# Mutating a minibinder against 2,5-diketo-D-gluconic acid reductase

The target is 2,5-diketo-D-gluconic acid reductase from Entomoplasmatales.

Target sequence: MKKIKLNDGNEMPLISFGTYQITDLELCEKAVLNALEVGYRAIDTAQSYFNEEAIGNALEKTNVAREEIFLTTKIWVTNYNSNKTTESFYNSLKKLKTNYVDLVLVHQPFGYYREALSALLKLKELGHIKSIGISNFYDDKLADLCLFNDSDFIPAINQIEINPFFQREKTIENNMKYGVKPMAWAPFAEGKNDIFNNLILKEIANKHNKSVAQVVLRWLYEKDIPFITKSINIERMKENISIFDFSLSNEDKEQIKSLDKGVSQFFNHNDINGVEMLFELVKKRGEIK

Starting binder: SAEIRELERELRENRREVEEFRRKFDKAKREFDRAKRKADRSGGNDRESKVDVRLAEMDLDPARFDLQDAQSLVERYEQKLERARERARRRNR

The predicted pose of the binder on its target:
Amino acid sequence: MKKIKLNDGNEMPLISFGTYQITDLELCEKAVLNALEVGYRAIDTAQSYFNEEAIGNALEKTNVAREEIFLTTKIWVTNYNSNKTTESFYNSLKKLKTNYVDLVLVHQPFGYYREALSALLKLKELGHIKSIGISNFYDDKLADLCLFNDSDFIPAINQIEINPFFQREKTIENNMKYGVKPMAWAPFAEGKNDIFNNLILKEIANKHNKSVAQVVLRWLYEKDIPFITKSINIERMKENISIFDFSLSNEDKEQIKSLDKGVSQFFNHNDINGVEMLFELVKKRGEIK
Amino acid sequence: SAEIRELERELRENRREVEEFRRKFDKAKREFDRAKRKADRSGGNDRESKVDVRLAEMDLDPARFDLQDAQSLVERYEQKLERARERARRRNR
């Protein structure tokens, strides 16, 4: 599996198996075991996915050694208070049935994320965390965090939306300027805009005798961007990791560039409507007040 | 042949999965359409109506993706089965 180097000296597989919305614990466990069997060596979860226990069960059963698996979880916004960050992280370790994670992210750029980061740094010193990152930080908050920092800490990863319809070229450049590796969530925009029937992507896929999915993932690979992909279908899992035997031409890349809509396909974390929408989602889930 | 029987078994299983995912998608789509109609009646500026649409979309997106994924696998097994049957016909000629 191809790996990239993070700013803290640790290495991360380019491809992570995502578990978002796999909430049936038996299905999630089976999906993770199948992904490991297929050759995935990075698993992405979060406290807010409510499936960490299923991943722990899979880790307990797999023949793949724990140190060969890059495990990511995320601290949810309701746990950013320093005491709650520490407590919830130890609870995550218990569910995951491990004494460390390879990467922990603060999941959203709202609330007391600096307090959460401080708590995570202490857990890293104790040997429970290899790398610390952030998620959904837009350029101004990223710059603020990296520049107005009392320690030497720079996030290893900023996990953000990157797909053919929201390509984020300037944001990628800005993240890399601070030594932060951007990482793509929703590389297929969860099927939006009929991506798998997109004429440009199909034309490129046909030229290379590949699928649209493989073209999109190869496009991220050639930008040196790690990504998360999800499927409970084992044949799709195999397809999504089979991206190392072809390359995109400059013409292919220019055609993909033309797909950029310049706006999020989900919601904008960096405007008041997006902030209010996330707050209401958290409130309706009963996760605050 | 053993190959053809195996592919027929896989195809039946995957077709059942498509029907399960279609039911989940249809339900999520109805909830999304309902939320969207409610938001449209309020002029599209009501914050709670916008949140309801986004919540429904969060259910719809994975249901759509799962259905597309399952349909793609059925198509793949149909192609494999056709090729296996063509090989068997050629061997028997």
């Amino acid at each position: 599996m191809k790996k990239i180097k993070l700013n803290d000296g640790n290495e991360m597989p380019l491809i992570s198996f995502g578990t978002y919305q796999i909430t049936d614990l038996e299905l999630c466990e089976k999906a993770v075991l199948n992904a490991l069997e297929v050759g995935y060596r990075a698993i992405d979860t979060a406290q807010s996915y409510f499936n960490e226990e299923a991943i722990g069960n899979a880790l307990e059963k797999t023949n793949v050694a724990r140190e060969e698996i890059f495990l990511t979880t995320k601290i949810w916004v309701t746990n950013y208070n320093s005491n709650k960050t520490t407590e919830s992280f130890y609870n995550s370790l218990k569910k995951l049935k491990t004494n460390y994670v390879d990467l922990v992210l603060v999941h959203q750029p709202f609330g007391y994320y600096r307090e959460a980061l401080s708590a995570l740094l202490k857990l890293k010193e104790l040997g429970h965390i290899k790398s610390i990152g952030i998620s959904n930080f837009y350029d101004d908050k990223l710059a603020d965090l990296c520049l107005f920092n009392d320690s030497d800490f720079i996030p290893a990863i900023n996990q953000i939306e990157i797909n053919p319809f929201f390509q984020r070229e300037k944001t990628i450049e800005n993240n890399m300027k601070y030594g932060v590796k951007p990482m793509a969530w929703a590389p297929f925009a969860e099927g939006k805009n009929d991506i798998f029937n997109n004429l440009i992507l199909k034309e490129i896929a046909n030229k290379h005798n590949k699928s649209v999915a493989q073209v999109v993932l190869r496009w991220l690979y050639e930008k040196d961007i790690p990504f998360i992909t999800k499927s409970i279908n084992i044949e799709r899992m195999k397809e999504n990791i089979s991206i190392f035997d072809f390359s995109l031409s400059n013409e292919d890349k220019e055609q993909i560039k033309s797909l950029d809509k310049g706006v999020s396909q989900f919601f904008n974390h960096n405007d008041i409507n997006g902030v209010e929408m996330l707050f209401e989602l958290v409130k309706k889930r009963g996760e605050i007040k | 042949s053993a190959e053809i029987r195996e592919l027929e078994r896989e195809l039946r299983e995957n077709r059942r999965e498509v029907e399960e995912f279609r039911r989940k998608f249809d339900k999520a789509k109805r909830e999304f359409d309902r939320a969207k109609r409610k938001a449209d009646r309020s002029g599209g500026n009501d914050r709670e109506s916008k949140v309801d649409v986004r919540l429904a979309e969060m259910d719809l997106d994975p249901a759509r993706f799962d259905l597309q994924d399952a349909q793609s696998l059925v198509e793949r097994y149909e192609q494999k089965l056709e090729r296996a049957r063509e090989r068997a016909r050629r061997r028997n000629r």

All structures and binding effects described here, however believable, are computed predictions rather than measurements.

## F65E/D69E

F65E/D69E, in binder helix 2, ranks better than the starting design and becomes the incumbent. Binder E65 stays against target F188 and E190 but leaves F196. The longer E69 now reaches target F188 and F196, keeping the salt bridge to R236 while losing a hydrogen bond to S231. The pair may work because position 69 covers the aromatic surface that position 65 vacates.

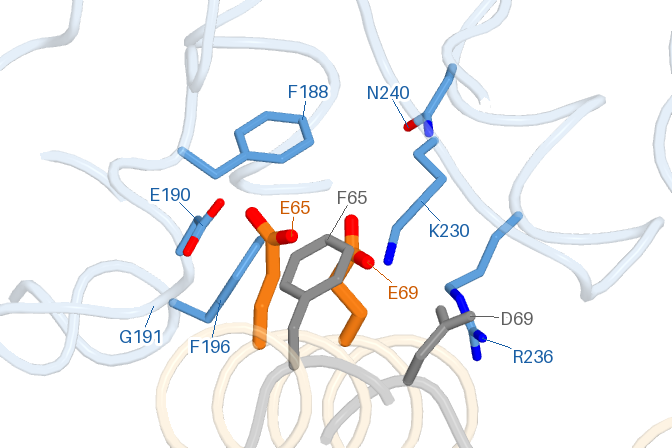
F65E/D69E, with old side chains gray, new ones orange, and target residues, including F188, F196 and R236, blue. Only one of the repeated predictions is pictured each time, with dashes for its possible hydrogen bonds; the discussion ignores those that don't recur across predictions.

## E48S/D61V

Computed binding drops sharply with E48S/D61V. In the incumbent, these helix 2 acids form salt bridges with target K284 and K192, respectively. Neither replacement is charged, which may explain the loss, but the mutant cannot be placed reliably on the target.

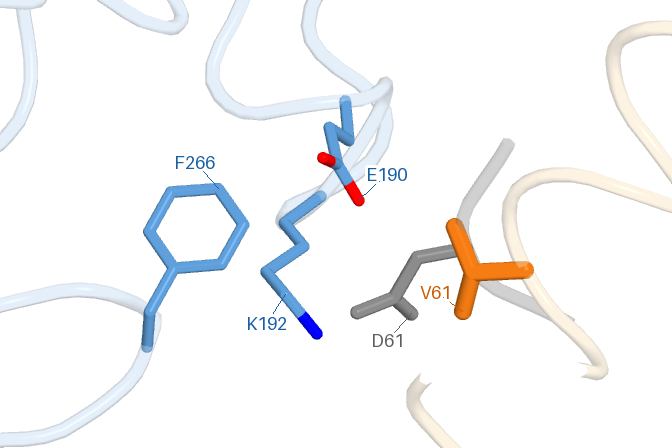
D61V beside target E190, K192 and F266.

## R47H/E65D

R47H/E65D ranks far worse and yields no trustworthy complex. Binder R47 pairs with target E276 and E280 in the incumbent, while binder E65 lies against target F188 and E190. The mostly neutral histidine and the shorter aspartate may be unable to maintain those contacts.

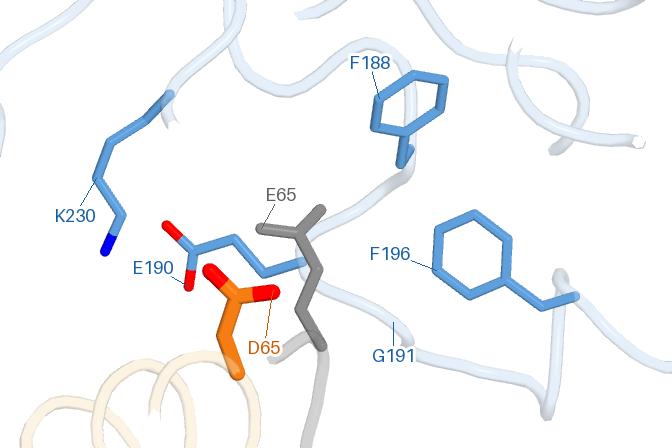
E65D near target F188, E190 and F196.

## E17R/E57Q

E17R/E57Q is expected to be a much weaker binder, and its placement is uncertain. The incumbent's E17, in helix 1, bonds to target N233 and R236, and its E57 pairs with target K192. Arginine could repel target R236, while glutamine cannot form a salt bridge.

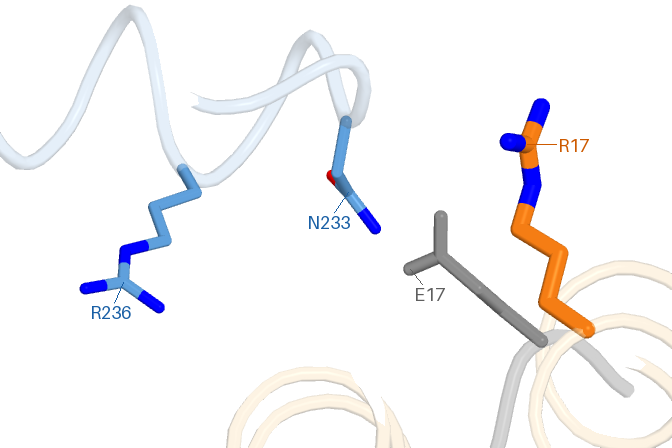
E17R with target N233 and R236.

## E57D/M58Q

By the score, E57D/M58Q is inferior. Binder D57 retains the salt bridge to target K192. Binder Q58 keeps the backbone hydrogen bond to target Q21 but loses methionine's contact with L281. That lost hydrophobic packing is a plausible cost, despite a new hydrogen bond from binder R54 to the target F266 backbone.

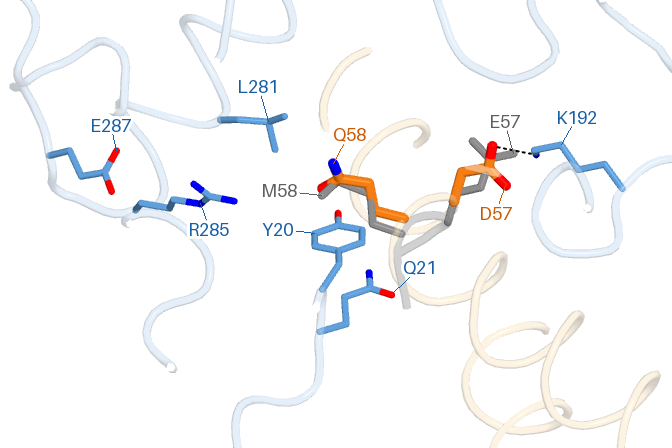
E57D/M58Q among target Q21, K192 and L281.

## E17Y/E48G

E17Y/E48G is predicted to diminish binding. Binder Y17 still touches target N233, but its hydrogen bond there and the salt bridge to R236 are gone. Binder G48 gives up the salt bridge to target K284, and glycine may also destabilize helix 2.

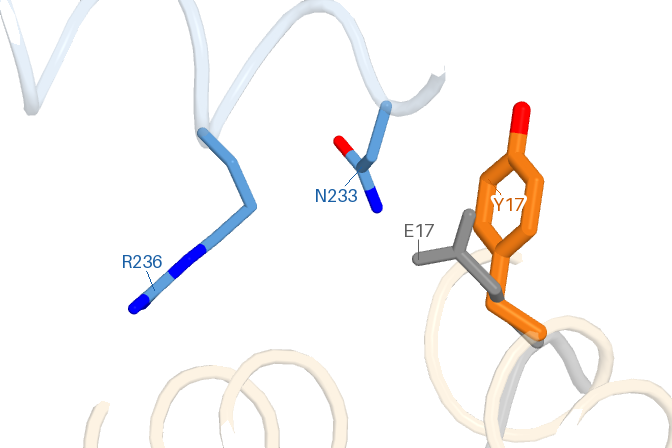
E17Y beside target N233 and R236.

## V51I/D61H

V51I/D61H ranks far below the incumbent. Although larger, binder I51 loses contact with target L281. Binder H61 touches target K192 without a salt bridge, and the bridges from binder E57 to target K192 and from binder R47 to target E280 also disappear. This broad loss of charge pairing probably contributes.

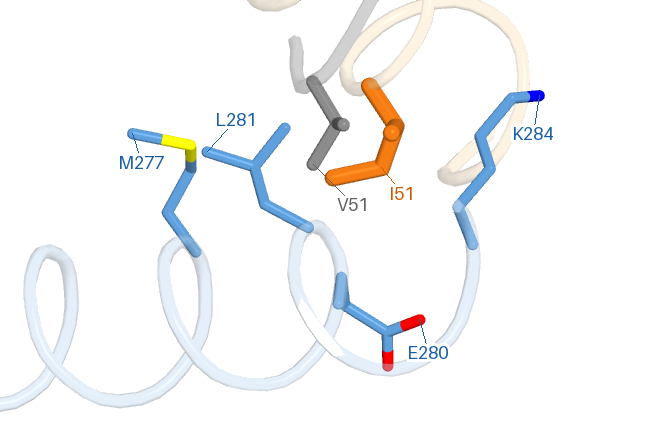
V51I among target M277, E280, L281 and K284.

## E48Q/L55K

Computed binding goes down with E48Q/L55K. Binder Q48 no longer pairs with target K284. Binder K55 still lies against target L281 and K284, but brings a positive charge next to that lysine, so repulsion likely replaces attraction here.

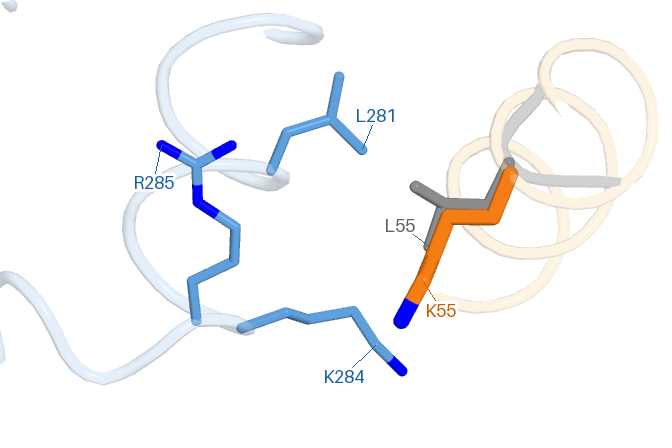
L55K beside target L281, K284 and R285.

## L73Y/R76F

L73Y/R76F is superior by the score and is carried forward with F65E/D69E. Where binder L73 touches only target E235, tyrosine hydrogen-bonds to target S211 and rests against A213, R236 and E239. Binder F76, a turn further along helix 2, trades a salt bridge with target E239 for contact with K210 and S211. The wider packing of the rings seems to outweigh the lost charge pair.

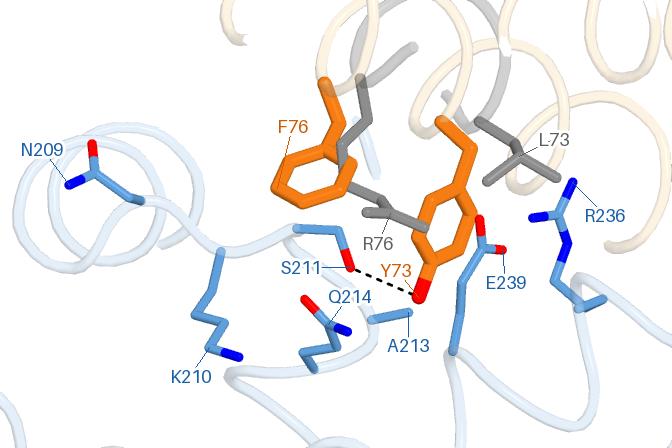
L73Y/R76F with target K210, S211, A213, R236 and E239.

## E65H/Y73D

A large fall in computed binding follows E65H/Y73D. Binder H65 gains contact with target F196 but lacks the hydrogen bond that glutamate now makes to the target E190 backbone. Binder D73 pairs with target R236, yet sits near the like charge of E239 and loses tyrosine's packing and its bond to S211. The new salt bridge appears to be poor compensation.

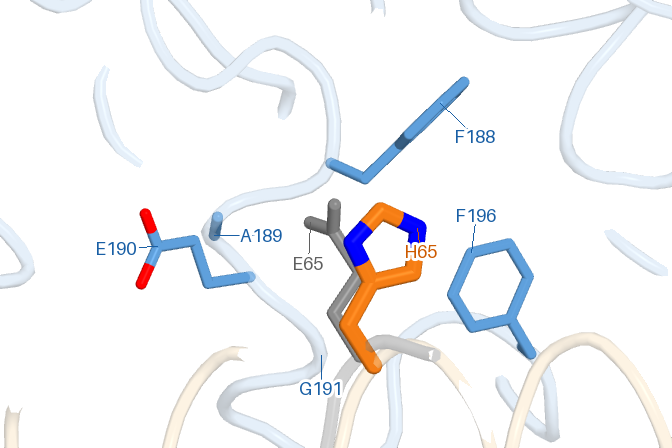
E65H near target F188, E190 and F196.

## E17F/K24D

E17F/K24D ranks about level with the incumbent, which stays. Binder F17 touches target N233 without bonding to it or to R236, and binder position 24 loses only a marginal contact with target I232. This suggests that an acid at position 17 is dispensable.

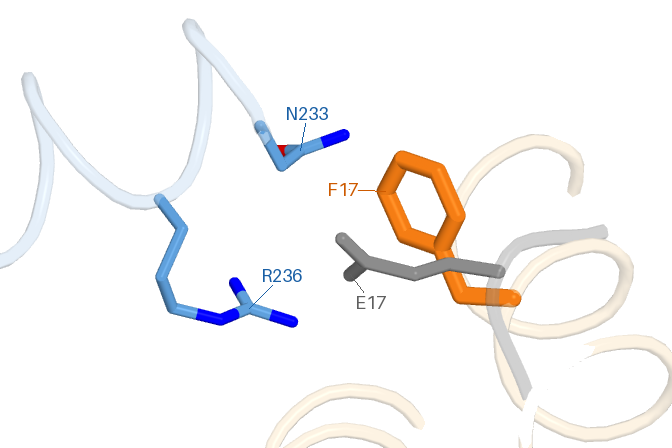
E17F with target N233 and R236.

## R47K/F76L

Computed binding hardly moves with R47K/F76L, and neither mutation is kept. Binder position 47 shifts from target E276 to E280. Leucine at binder position 76 covers target K210 and S211 as phenylalanine does, so an aromatic ring seems unnecessary there.

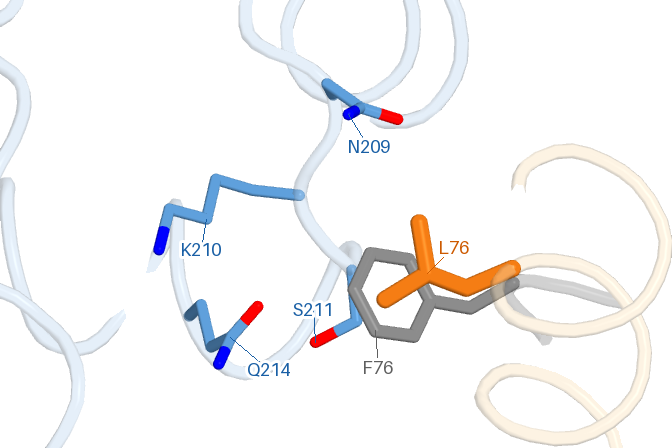
F76L beside target K210 and S211.

## E17D/R83Y

E17D/R83Y ranks about the same and is not adopted. Binder D17 preserves the hydrogen bond to target N233 and the salt bridge to R236. Binder Y83 loses arginine's hydrogen bond to target N209, which either matters little or is offset by gains such as a bond from binder E13 to target N233.

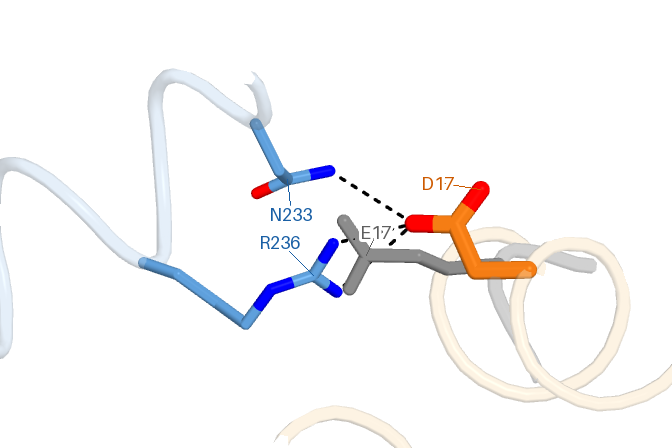
E17D near target N233 and R236.

## N14Q/E17D

N14Q/E17D is predicted to boost binding, and both mutations join the incumbent. The longer binder Q14 hydrogen-bonds to target N233 as well as R236, while binder D17 keeps only its salt bridge to target R236. Binder E69 and Y73 also gain bonds to target N240. The neutral result for E17D/R83Y hints that glutamine matters, but N14Q is not tested alone.

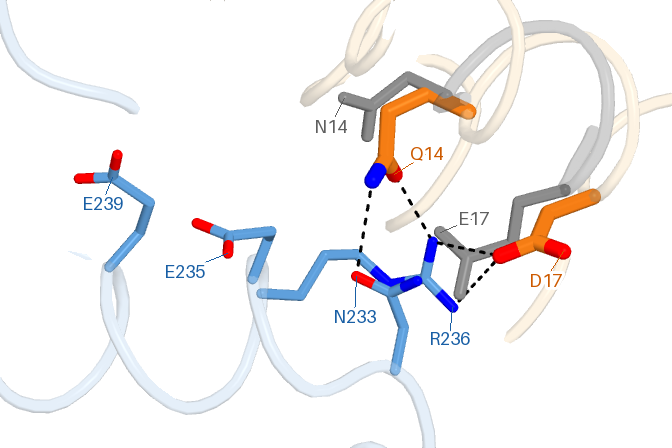
N14Q/E17D among target N233, E235, R236 and E239.

## R47K/R54Y

With R47K/R54Y, predicted binding is essentially unchanged and the incumbent stands. Binder K47 has no lasting target contact, forfeiting the salt bridge to target E276. Binder Y54 stays on target M277 and adds F267. The effects may cancel, or both may be small.

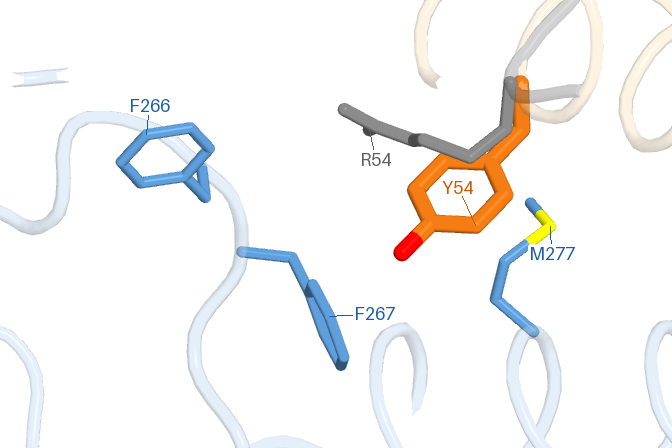
R54Y beside target F266, F267 and M277.

## Y73F/F76Y

Y73F/F76Y is expected to be a weaker binder. Without the hydroxyl, binder F73 loses the hydrogen bonds to target S211 and N240 and shifts from S211 and A213 toward E235. Binder Y76 gains a hydrogen bond to target E239, but binder Y77 loses its own. The hydroxyl appears more useful at position 73 than at 76.

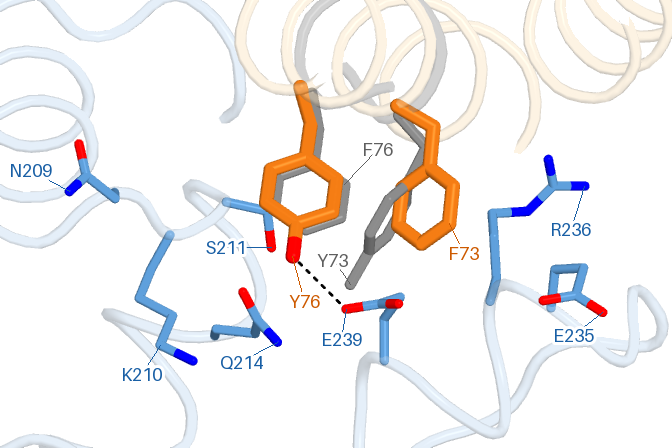
Y73F/F76Y with target S211, E235, R236 and E239.

## R47K/E65F

R47K/E65F ranks worse than the incumbent. Restoring binder F65 regains contact with target F196 but removes the hydrogen bond to the E190 backbone, and binder E69 exchanges its bond to target N240 for a salt bridge with R236. Binder K47 loses the bridge to target E276. Since R47K also occurs in two neutral mutants, E65F is the likelier cause, though it is not isolated.

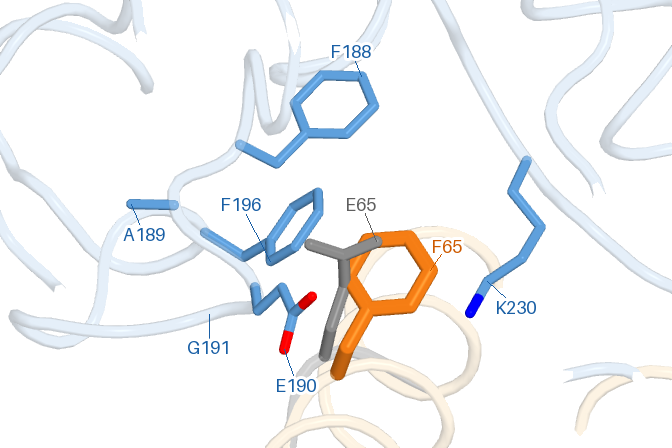
E65F near target F188, E190 and F196.

## N14Q/E17D/F65E/D69E/L73Y/R76F

The best design overall carries these six mutations. It ranks far better than the start, and its interface is modelled with confidence.

Final binder: SAEIRELERELREQRRDVEEFRRKFDKAKREFDRAKRKADRSGGNDRESKVDVRLAEMDLDPAREDLQEAQSYVEFYEQKLERARERARRRNR

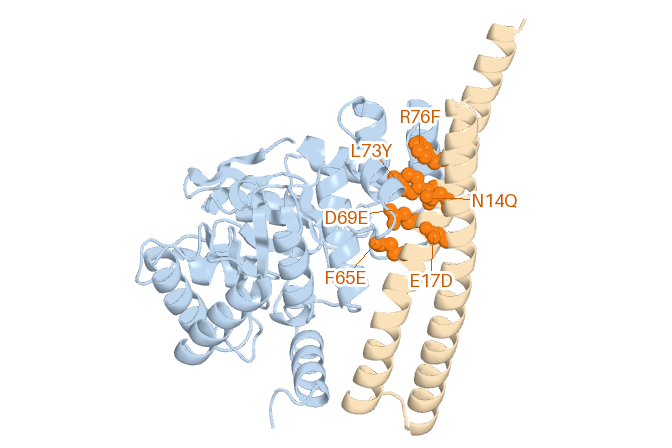
The final complex, with the target pale blue, the binder pale orange and the mutated side chains as orange spheres.

## What this target wants from a binder

The predictions favor a helix 2 that combines packing with well-placed polar groups, although paired mutations make each preference an inference. Glutamates suit binder positions 65 and 69, where they lie along target F188 and F196 and bond to the E190 backbone and N240. Binder position 73 favors tyrosine, whose hydroxyl reaches target S211 and N240, and position 76 accepts phenylalanine or leucine. On helix 1, binder Q14 with D17 suits target N233 and R236.

Earlier in helix 2, the favored designs keep binder acids at 57 and 61 for target K192, and at 48 for target K284. They also keep hydrophobic side chains at binder positions 51, 55 and 58 around target L281. Binder positions 47, 54 and 83 appear more tolerant.

The predictions argue against removing the acids that face those target lysines, putting polar groups against target L281, or placing positive charge beside target K284 or R236. They also disfavor mutants that replace binder E65 or Y73.